Biochemist: A lone tryptophan sits beside three phenylalanines on the strands of our target, a cold-shock domain protein. What does a nanobody need to bind such a face?

The target sequence is: MAAGTVKWFNAEKGFGFIEQDGGGADVFAHYSNIAAQGFRELLEGQKVNFDIAQGQKGPTAENIVPA

The starting nanobody is: QVQLQESGGGLVQAGGSLRLSCAASGNTDSILINGWYRQAPGKERELVASILFVGDTDYADSVKGRFTISRDNAKNTVYLQMNSLKPEDTAVYYCAALLFAHATKDPYRASAYQYWGQGTQVTVSS

Structural biologist: Every structure and outcome here is a computed prediction, plausible but untested by experiment. Numbering runs sequentially along each chain, with no antibody scheme, and all mutations are in the binder.

Biochemist: Take asparagine in place of Leu32 in CDR1, with aspartate in place of Thr104 in CDR3.

Structural biologist: Leu32 rests on target Phe17 and Phe28, while Thr104 grazes target Trp8. Predicted affinity falls. The mutant has no reliable placement, so I can only suspect that polar groups suit these rings poorly.

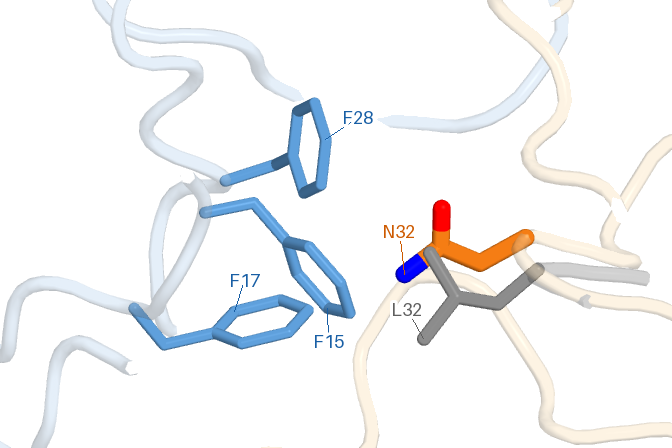
Asparagine in place of Leu32, with the old side chain gray, the new one orange, and target Phe15, Phe17 and Phe28 blue. Here and below, any dashes link polar atoms that lie close in one sampled model; only those that persist from model to model count as bonds in the text.

Biochemist: What about tryptophan in place of Thr28, arginine in place of Leu52 and serine in place of Asp56?

Structural biologist: Thr28 in CDR1 brushes target Lys57. In CDR2, Leu52 lies against target Phe15 and Phe28, and Asp56 hydrogen-bonds to target His30. Predicted binding is far weaker. The new contacts are uncertain, though burying a charge among phenylalanines could contribute.

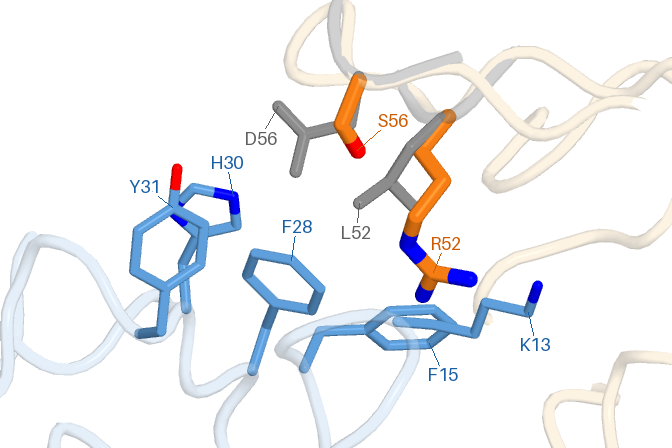
Arginine in place of Leu52 and serine in place of Asp56, overlaid on the earlier pose near target Phe15, Phe28 and His30.

Biochemist: And threonine in place of Asp56, alone?

Structural biologist: The aspartate leans on target His30 as well as bonding to it. The swap is computed to be unfavorable. No dependable pose emerges, but a hydroxyl may be a poor substitute for the carboxylate.

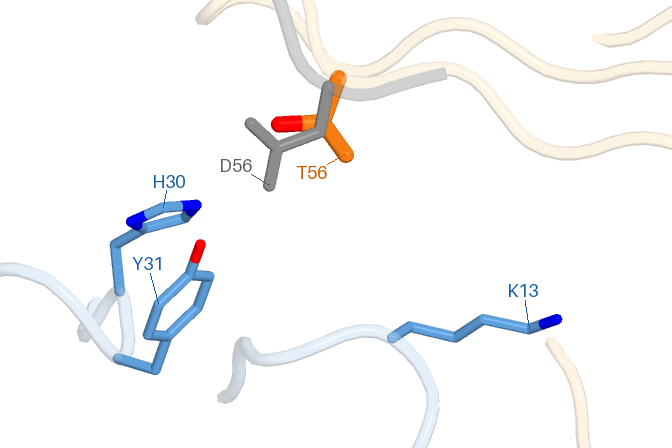
Threonine in place of Asp56, near target Lys13, His30 and Tyr31.

Biochemist: Suppose we have proline in place of Asp56 and valine in place of Pro107.

Structural biologist: Asp56 partners target His30, and Pro107 in CDR3 sits on target Phe15. Predicted affinity falls, and the arrangement is unclear. Proline's side chain cannot supply the hydrogen bond, although the two effects aren't separated.

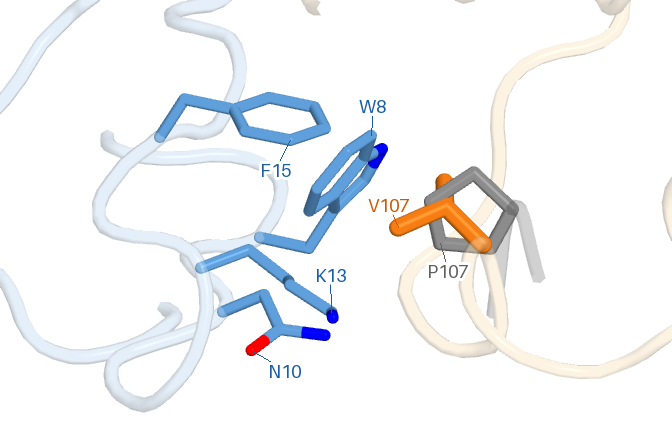
Valine in place of Pro107, near target Trp8, Asn10 and Phe15.

Biochemist: How does threonine in place of Leu32 fare with glutamine in place of Phe100?

Structural biologist: Leu32 meets target Phe17 and Phe28; Phe100, in CDR3, meets target Phe17 and Lys57. Predicted binding is weaker. Without a trustworthy pose, lost hydrophobic cover is only a guess.

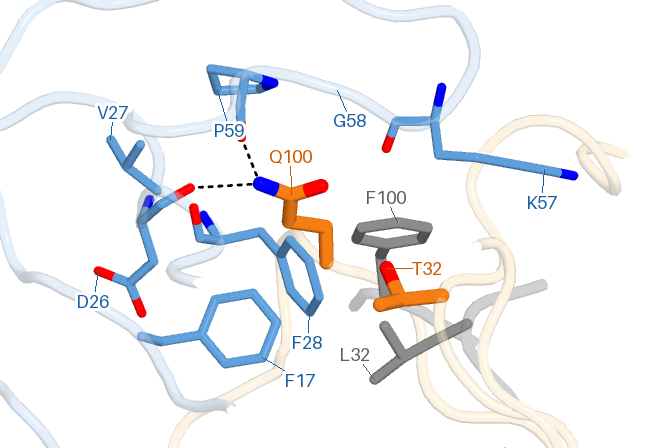
Glutamine in place of Phe100 and threonine in place of Leu32, near target Phe17, Phe28 and Lys57.

Biochemist: What does arginine in place of Tyr108 do?

Structural biologist: This CDR3 tyrosine lies against target Lys13. Predicted affinity falls. The geometry is unresolved, but I would expect repulsion between two positive side chains.

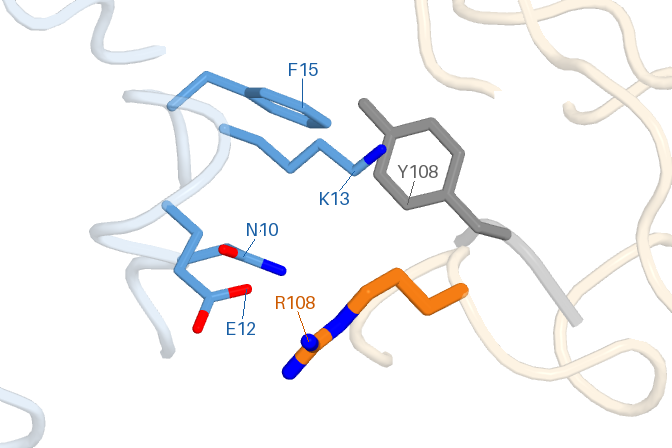
Arginine in place of Tyr108, near target Asn10, Glu12 and Lys13.

Biochemist: And arginine in place of Phe100, with glutamate in place of Tyr108?

Structural biologist: The phenylalanine touches target Phe17 and Lys57, the tyrosine target Lys13. Predicted affinity rises sharply, and this mutant replaces the start as the working design.

Arg100 lies along target Phe17, Gly58 and Pro59, hydrogen-bonding to the target backbone at Asp26, Lys57 and Pro59. Glu108 forms a salt bridge with target Lys13, despite target Glu12 nearby, and binder Asp29 gains a hydrogen bond to target Gln56. Arginine probably fits because it can cover a ring while donating bonds to backbone carbonyls, but neither mutation can take the credit alone.

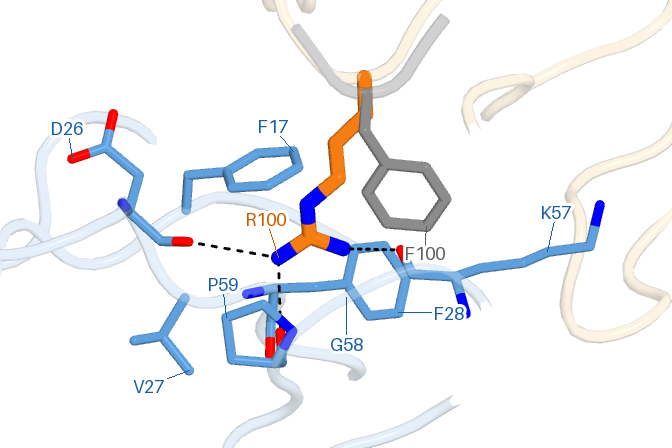
Arginine in place of Phe100, near target Phe17, Asp26, Lys57, Gly58 and Pro59.

Biochemist: Consider phenylalanine in place of Ile33, proline in place of Phe53 and asparagine in place of Thr104.

Structural biologist: Ile33 in CDR1 contacts target Phe15, Phe53 in CDR2 contacts target Phe28 and Lys57, and Thr104 skims target Trp8. The combination is computed to be strongly unfavorable, with no clear placement. Crowding or a proline-distorted loop might be responsible.

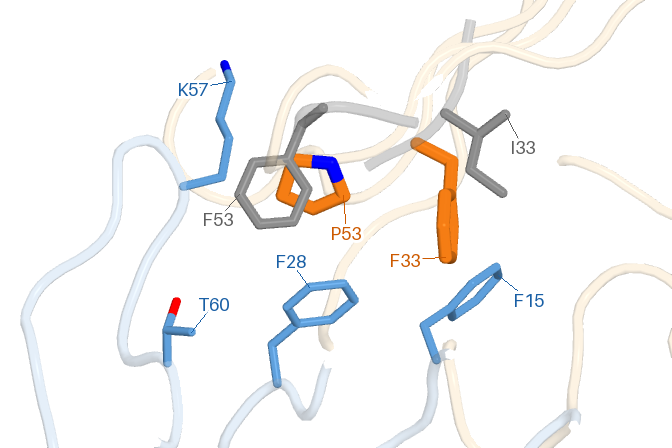
Proline in place of Phe53 and phenylalanine in place of Ile33, near target Phe15, Phe28 and Lys57.

Biochemist: What of isoleucine in place of Thr28, tyrosine in place of Val54 and valine in place of Pro107?

Structural biologist: Thr28 now has a backbone hydrogen bond with target Lys57. Val54 in CDR2 rests on target Phe28 and His30, and Pro107 only just reaches target Asn10 and Phe15. Predicted binding is stronger, so all three join the working design.

Ile28 keeps the backbone bond, Tyr54 keeps the packing and adds a hydrogen bond to target Asn33, and Val107 settles on target Phe15. Binder Glu108 trades its salt bridge for a hydrogen bond to target Asn10, while Arg100 and Ala103 lose packing against target Pro59 and Phe17, respectively. Tyrosine's reach plausibly helps, though it isn't isolated.

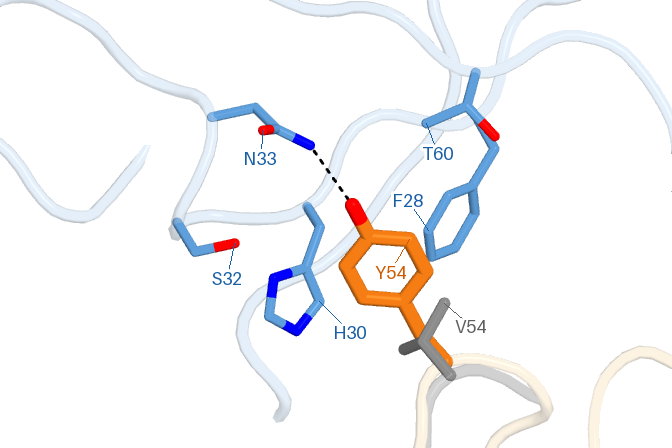
Tyrosine in place of Val54, near target Phe28, His30 and Asn33.

Biochemist: Now take histidine in place of Asp29, valine in place of Tyr54 and phenylalanine in place of Thr104.

Structural biologist: Asp29 in CDR1 bonds to target Gln56, Tyr54 spans target Phe28, His30 and Asn33, and Thr104 grazes target Trp8. Predicted affinity falls steeply.

His29 makes only glancing contact, and Val54 retains just target Phe28. Phe104 presses against target Trp8, Asn10 and Lys13, and binder Ala101 also engages that tryptophan, but Arg100 loses its bond to target Asp26. The added packing apparently cannot repay the lost contacts.

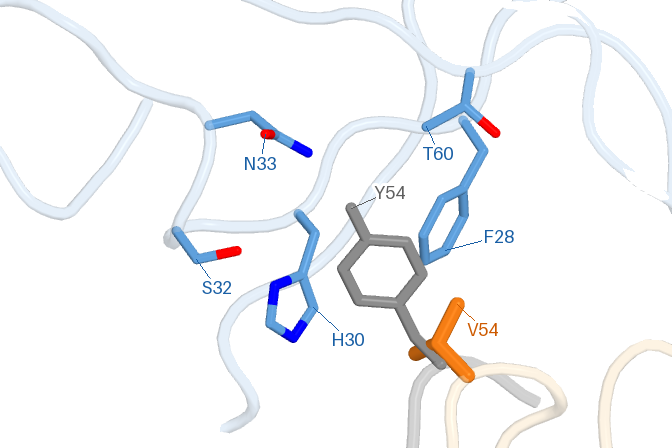
Valine in place of Tyr54, near target Phe28, His30 and Asn33.

Biochemist: What happens with lysine in place of Asp56?

Structural biologist: The aspartate still bonds to target His30. Reversing its charge is computed to be very unfavorable. Lys56 scarcely reaches target His30 and Lys13, and binder Tyr54 loses its bond to target Asn33. Repulsion from the target's lysine may compound those losses.

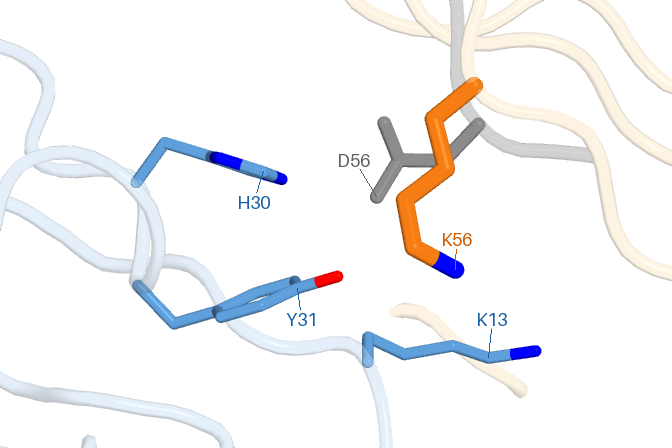
Lysine in place of Asp56, near target Lys13, His30 and Tyr31.

Biochemist: And tryptophan in place of both Leu32 and Tyr54?

Structural biologist: Here Leu32 touches target Phe15, Phe17 and Phe28, while Tyr54 engages target Phe28, His30 and Asn33. Predicted binding is much weaker. The mutant cannot be placed reliably; perhaps one or both rings are too bulky.

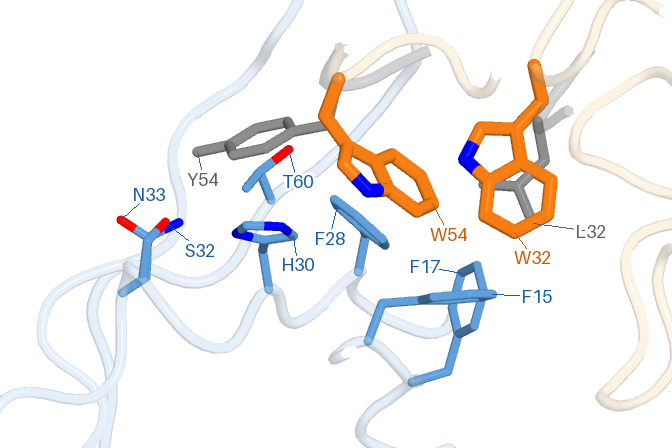
Tryptophan in place of Tyr54 and Leu32, near target Phe17, Phe28, His30 and Asn33.

Biochemist: How about tyrosine in place of Asp106?

Structural biologist: This CDR3 aspartate has no lasting contact with the target. Predicted affinity rises, and the working design takes the mutation. The tyrosine finds no steady partner either, and binder Ile33 slips off target Phe15, so the contacts don't explain the gain.

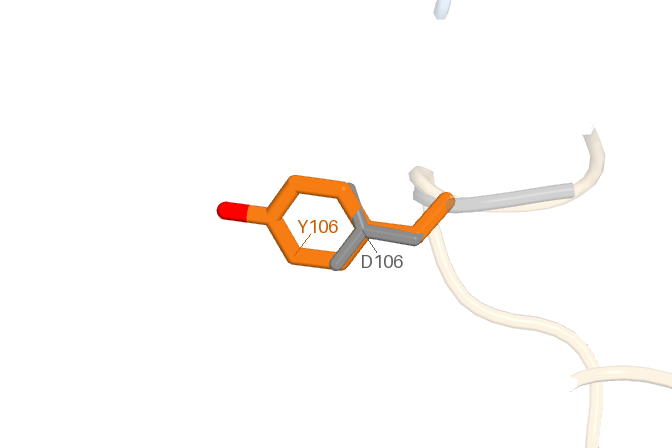
Tyrosine in place of Asp106, with no target residue close enough to draw.

Biochemist: Suppose we have threonine in place of Phe53 and leucine in place of Glu108.

Structural biologist: Phe53 lies against target Phe28 and Lys57. Glu108 bonds to target Asn10 and leans on target Lys13. Predicted affinity falls a long way. Each replacement keeps only its lysine contact, while binder Leu52 comes off target Phe28 and binder Tyr54 off target His30. The ring may brace its CDR2 neighbors, though the lost hydrogen bond could matter too.

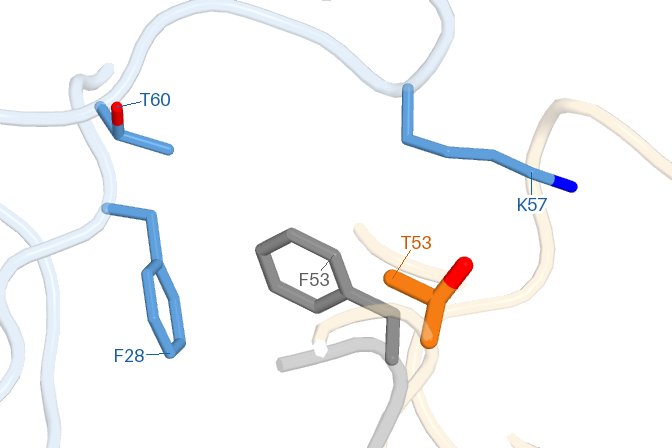
Threonine in place of Phe53, near target Phe28, Lys57 and Thr60.

Biochemist: What about asparagine in place of Asp56, with serine in place of Lys105?

Structural biologist: Asp56 bonds to target His30. Lys105 in CDR3 lies across target Trp8 and shares a backbone hydrogen bond with target Asn10. Predicted binding is far weaker. Yet those contacts persist, and binder Ile33 regains target Phe15, so the contacts leave this unexplained. One or both charges may matter.

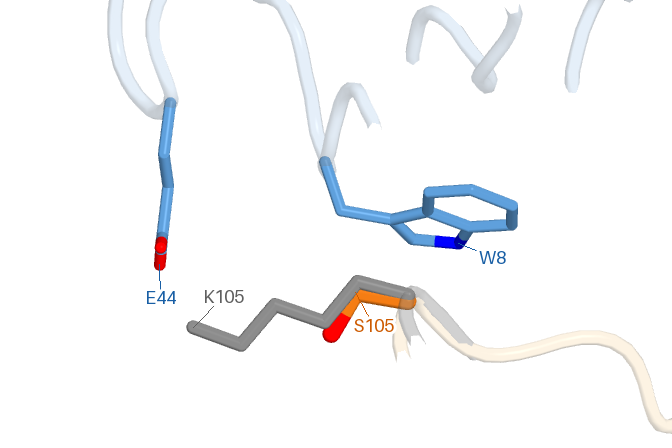
Serine in place of Lys105, near target Trp8 and Glu44.

Biochemist: And tryptophan in place of Asp29?

Structural biologist: The aspartate touches and hydrogen-bonds to target Gln56. The change is computed to be unfavorable. Trp29 rests against target Gln56 and Lys57 without that bond, suggesting that a polar partner is worth more here than extra surface.

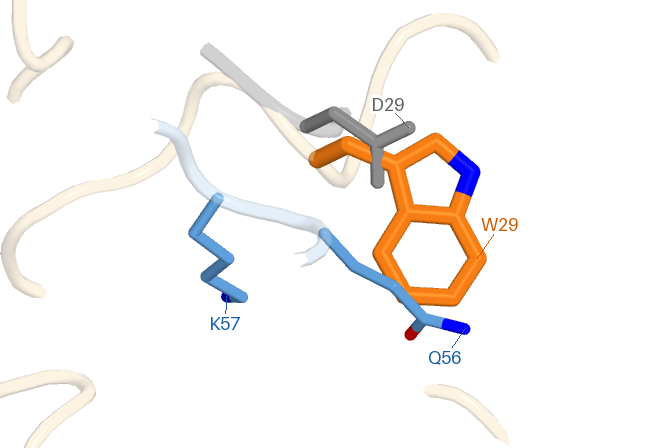
Tryptophan in place of Asp29, near target Gln56 and Lys57.

Biochemist: Consider phenylalanine in place of Leu32, leucine in place of Phe53 and serine in place of Arg100.

Structural biologist: Leu32 covers target Phe17 and Phe28, Phe53 meets target Phe28 and Lys57, and Arg100 ties into the backbone beside target Phe17. Predicted affinity falls sharply, and no credible pose results. Serine is probably too short for arginine's bonds, but any of the three could contribute.

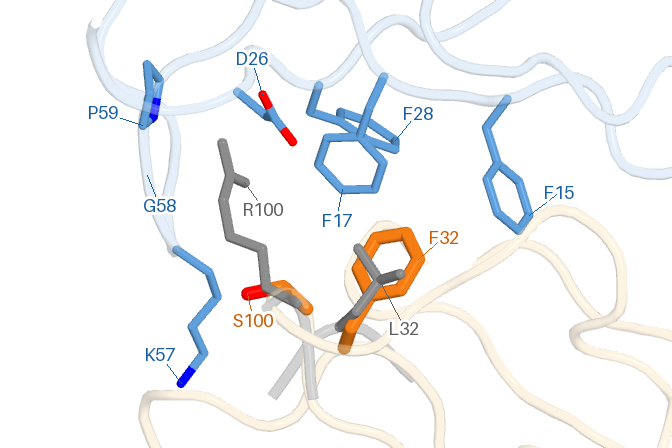
Serine in place of Arg100 and phenylalanine in place of Leu32, near target Phe17, Asp26, Phe28 and Pro59.

Biochemist: What does glutamine in place of Ile31 do?

Structural biologist: This CDR1 isoleucine merely brushes target Lys57. Predicted binding is much weaker, with the placement uncertain. So light a contact doesn't account for that; isoleucine may instead support the loop's shape.

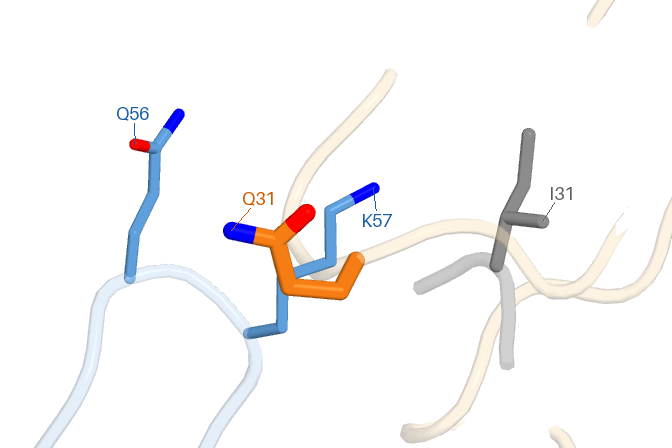
Glutamine in place of Ile31, overlaid on the earlier pose near target Gln56 and Lys57.

Biochemist: Which design comes out best overall?

Structural biologist: The one carrying Ile28, Tyr54, Arg100, Tyr106, Val107 and Glu108, whose predicted binding is far stronger than the starting nanobody's.

Its sequence is: QVQLQESGGGLVQAGGSLRLSCAASGNIDSILINGWYRQAPGKERELVASILFYGDTDYADSVKGRFTISRDNAKNTVYLQMNSLKPEDTAVYYCAALLRAHATKYVERASAYQYWGQGTQVTVSS

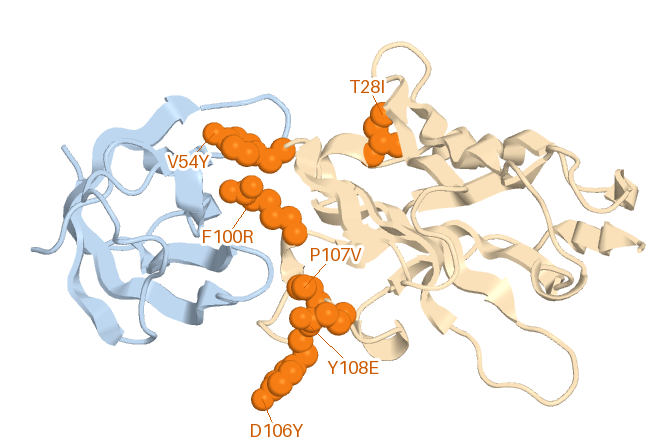
The whole final complex, with the target pale blue, the binder pale orange and side chains that differ from the start as orange spheres.

Biochemist: So what does this target want from a binder?

Structural biologist: The predictions favor hydrophobic cover for its phenylalanines: binder Leu32 on target Phe17 and Phe28, Leu52 on target Phe15 and Phe28, Phe53 on target Phe28, and Val107 on target Phe15.

Around that center, they favor side chains that combine packing with hydrogen bonds. Arginine at binder position 100 reaches the target's backbone, tyrosine at 54 reaches target Asn33, and glutamate at 108 meets target Asn10 and Lys13. Aspartates at binder positions 29 and 56 pair with target Gln56 and His30, respectively, and binder Lys105 covers target Trp8. Binder Ile31 and Tyr106 are preferred for reasons the contacts don't reveal.

Many of these preferences rest on combined mutations, so the clearest warnings come from single ones: in the binder, the predictions disfavor threonine or lysine at 56, arginine at 108, tryptophan at 29 and glutamine at 31. More tentatively, they argue against polar or oversized replacements for the leucines on the aromatic face, and against trading hydrogen bonds for bulk.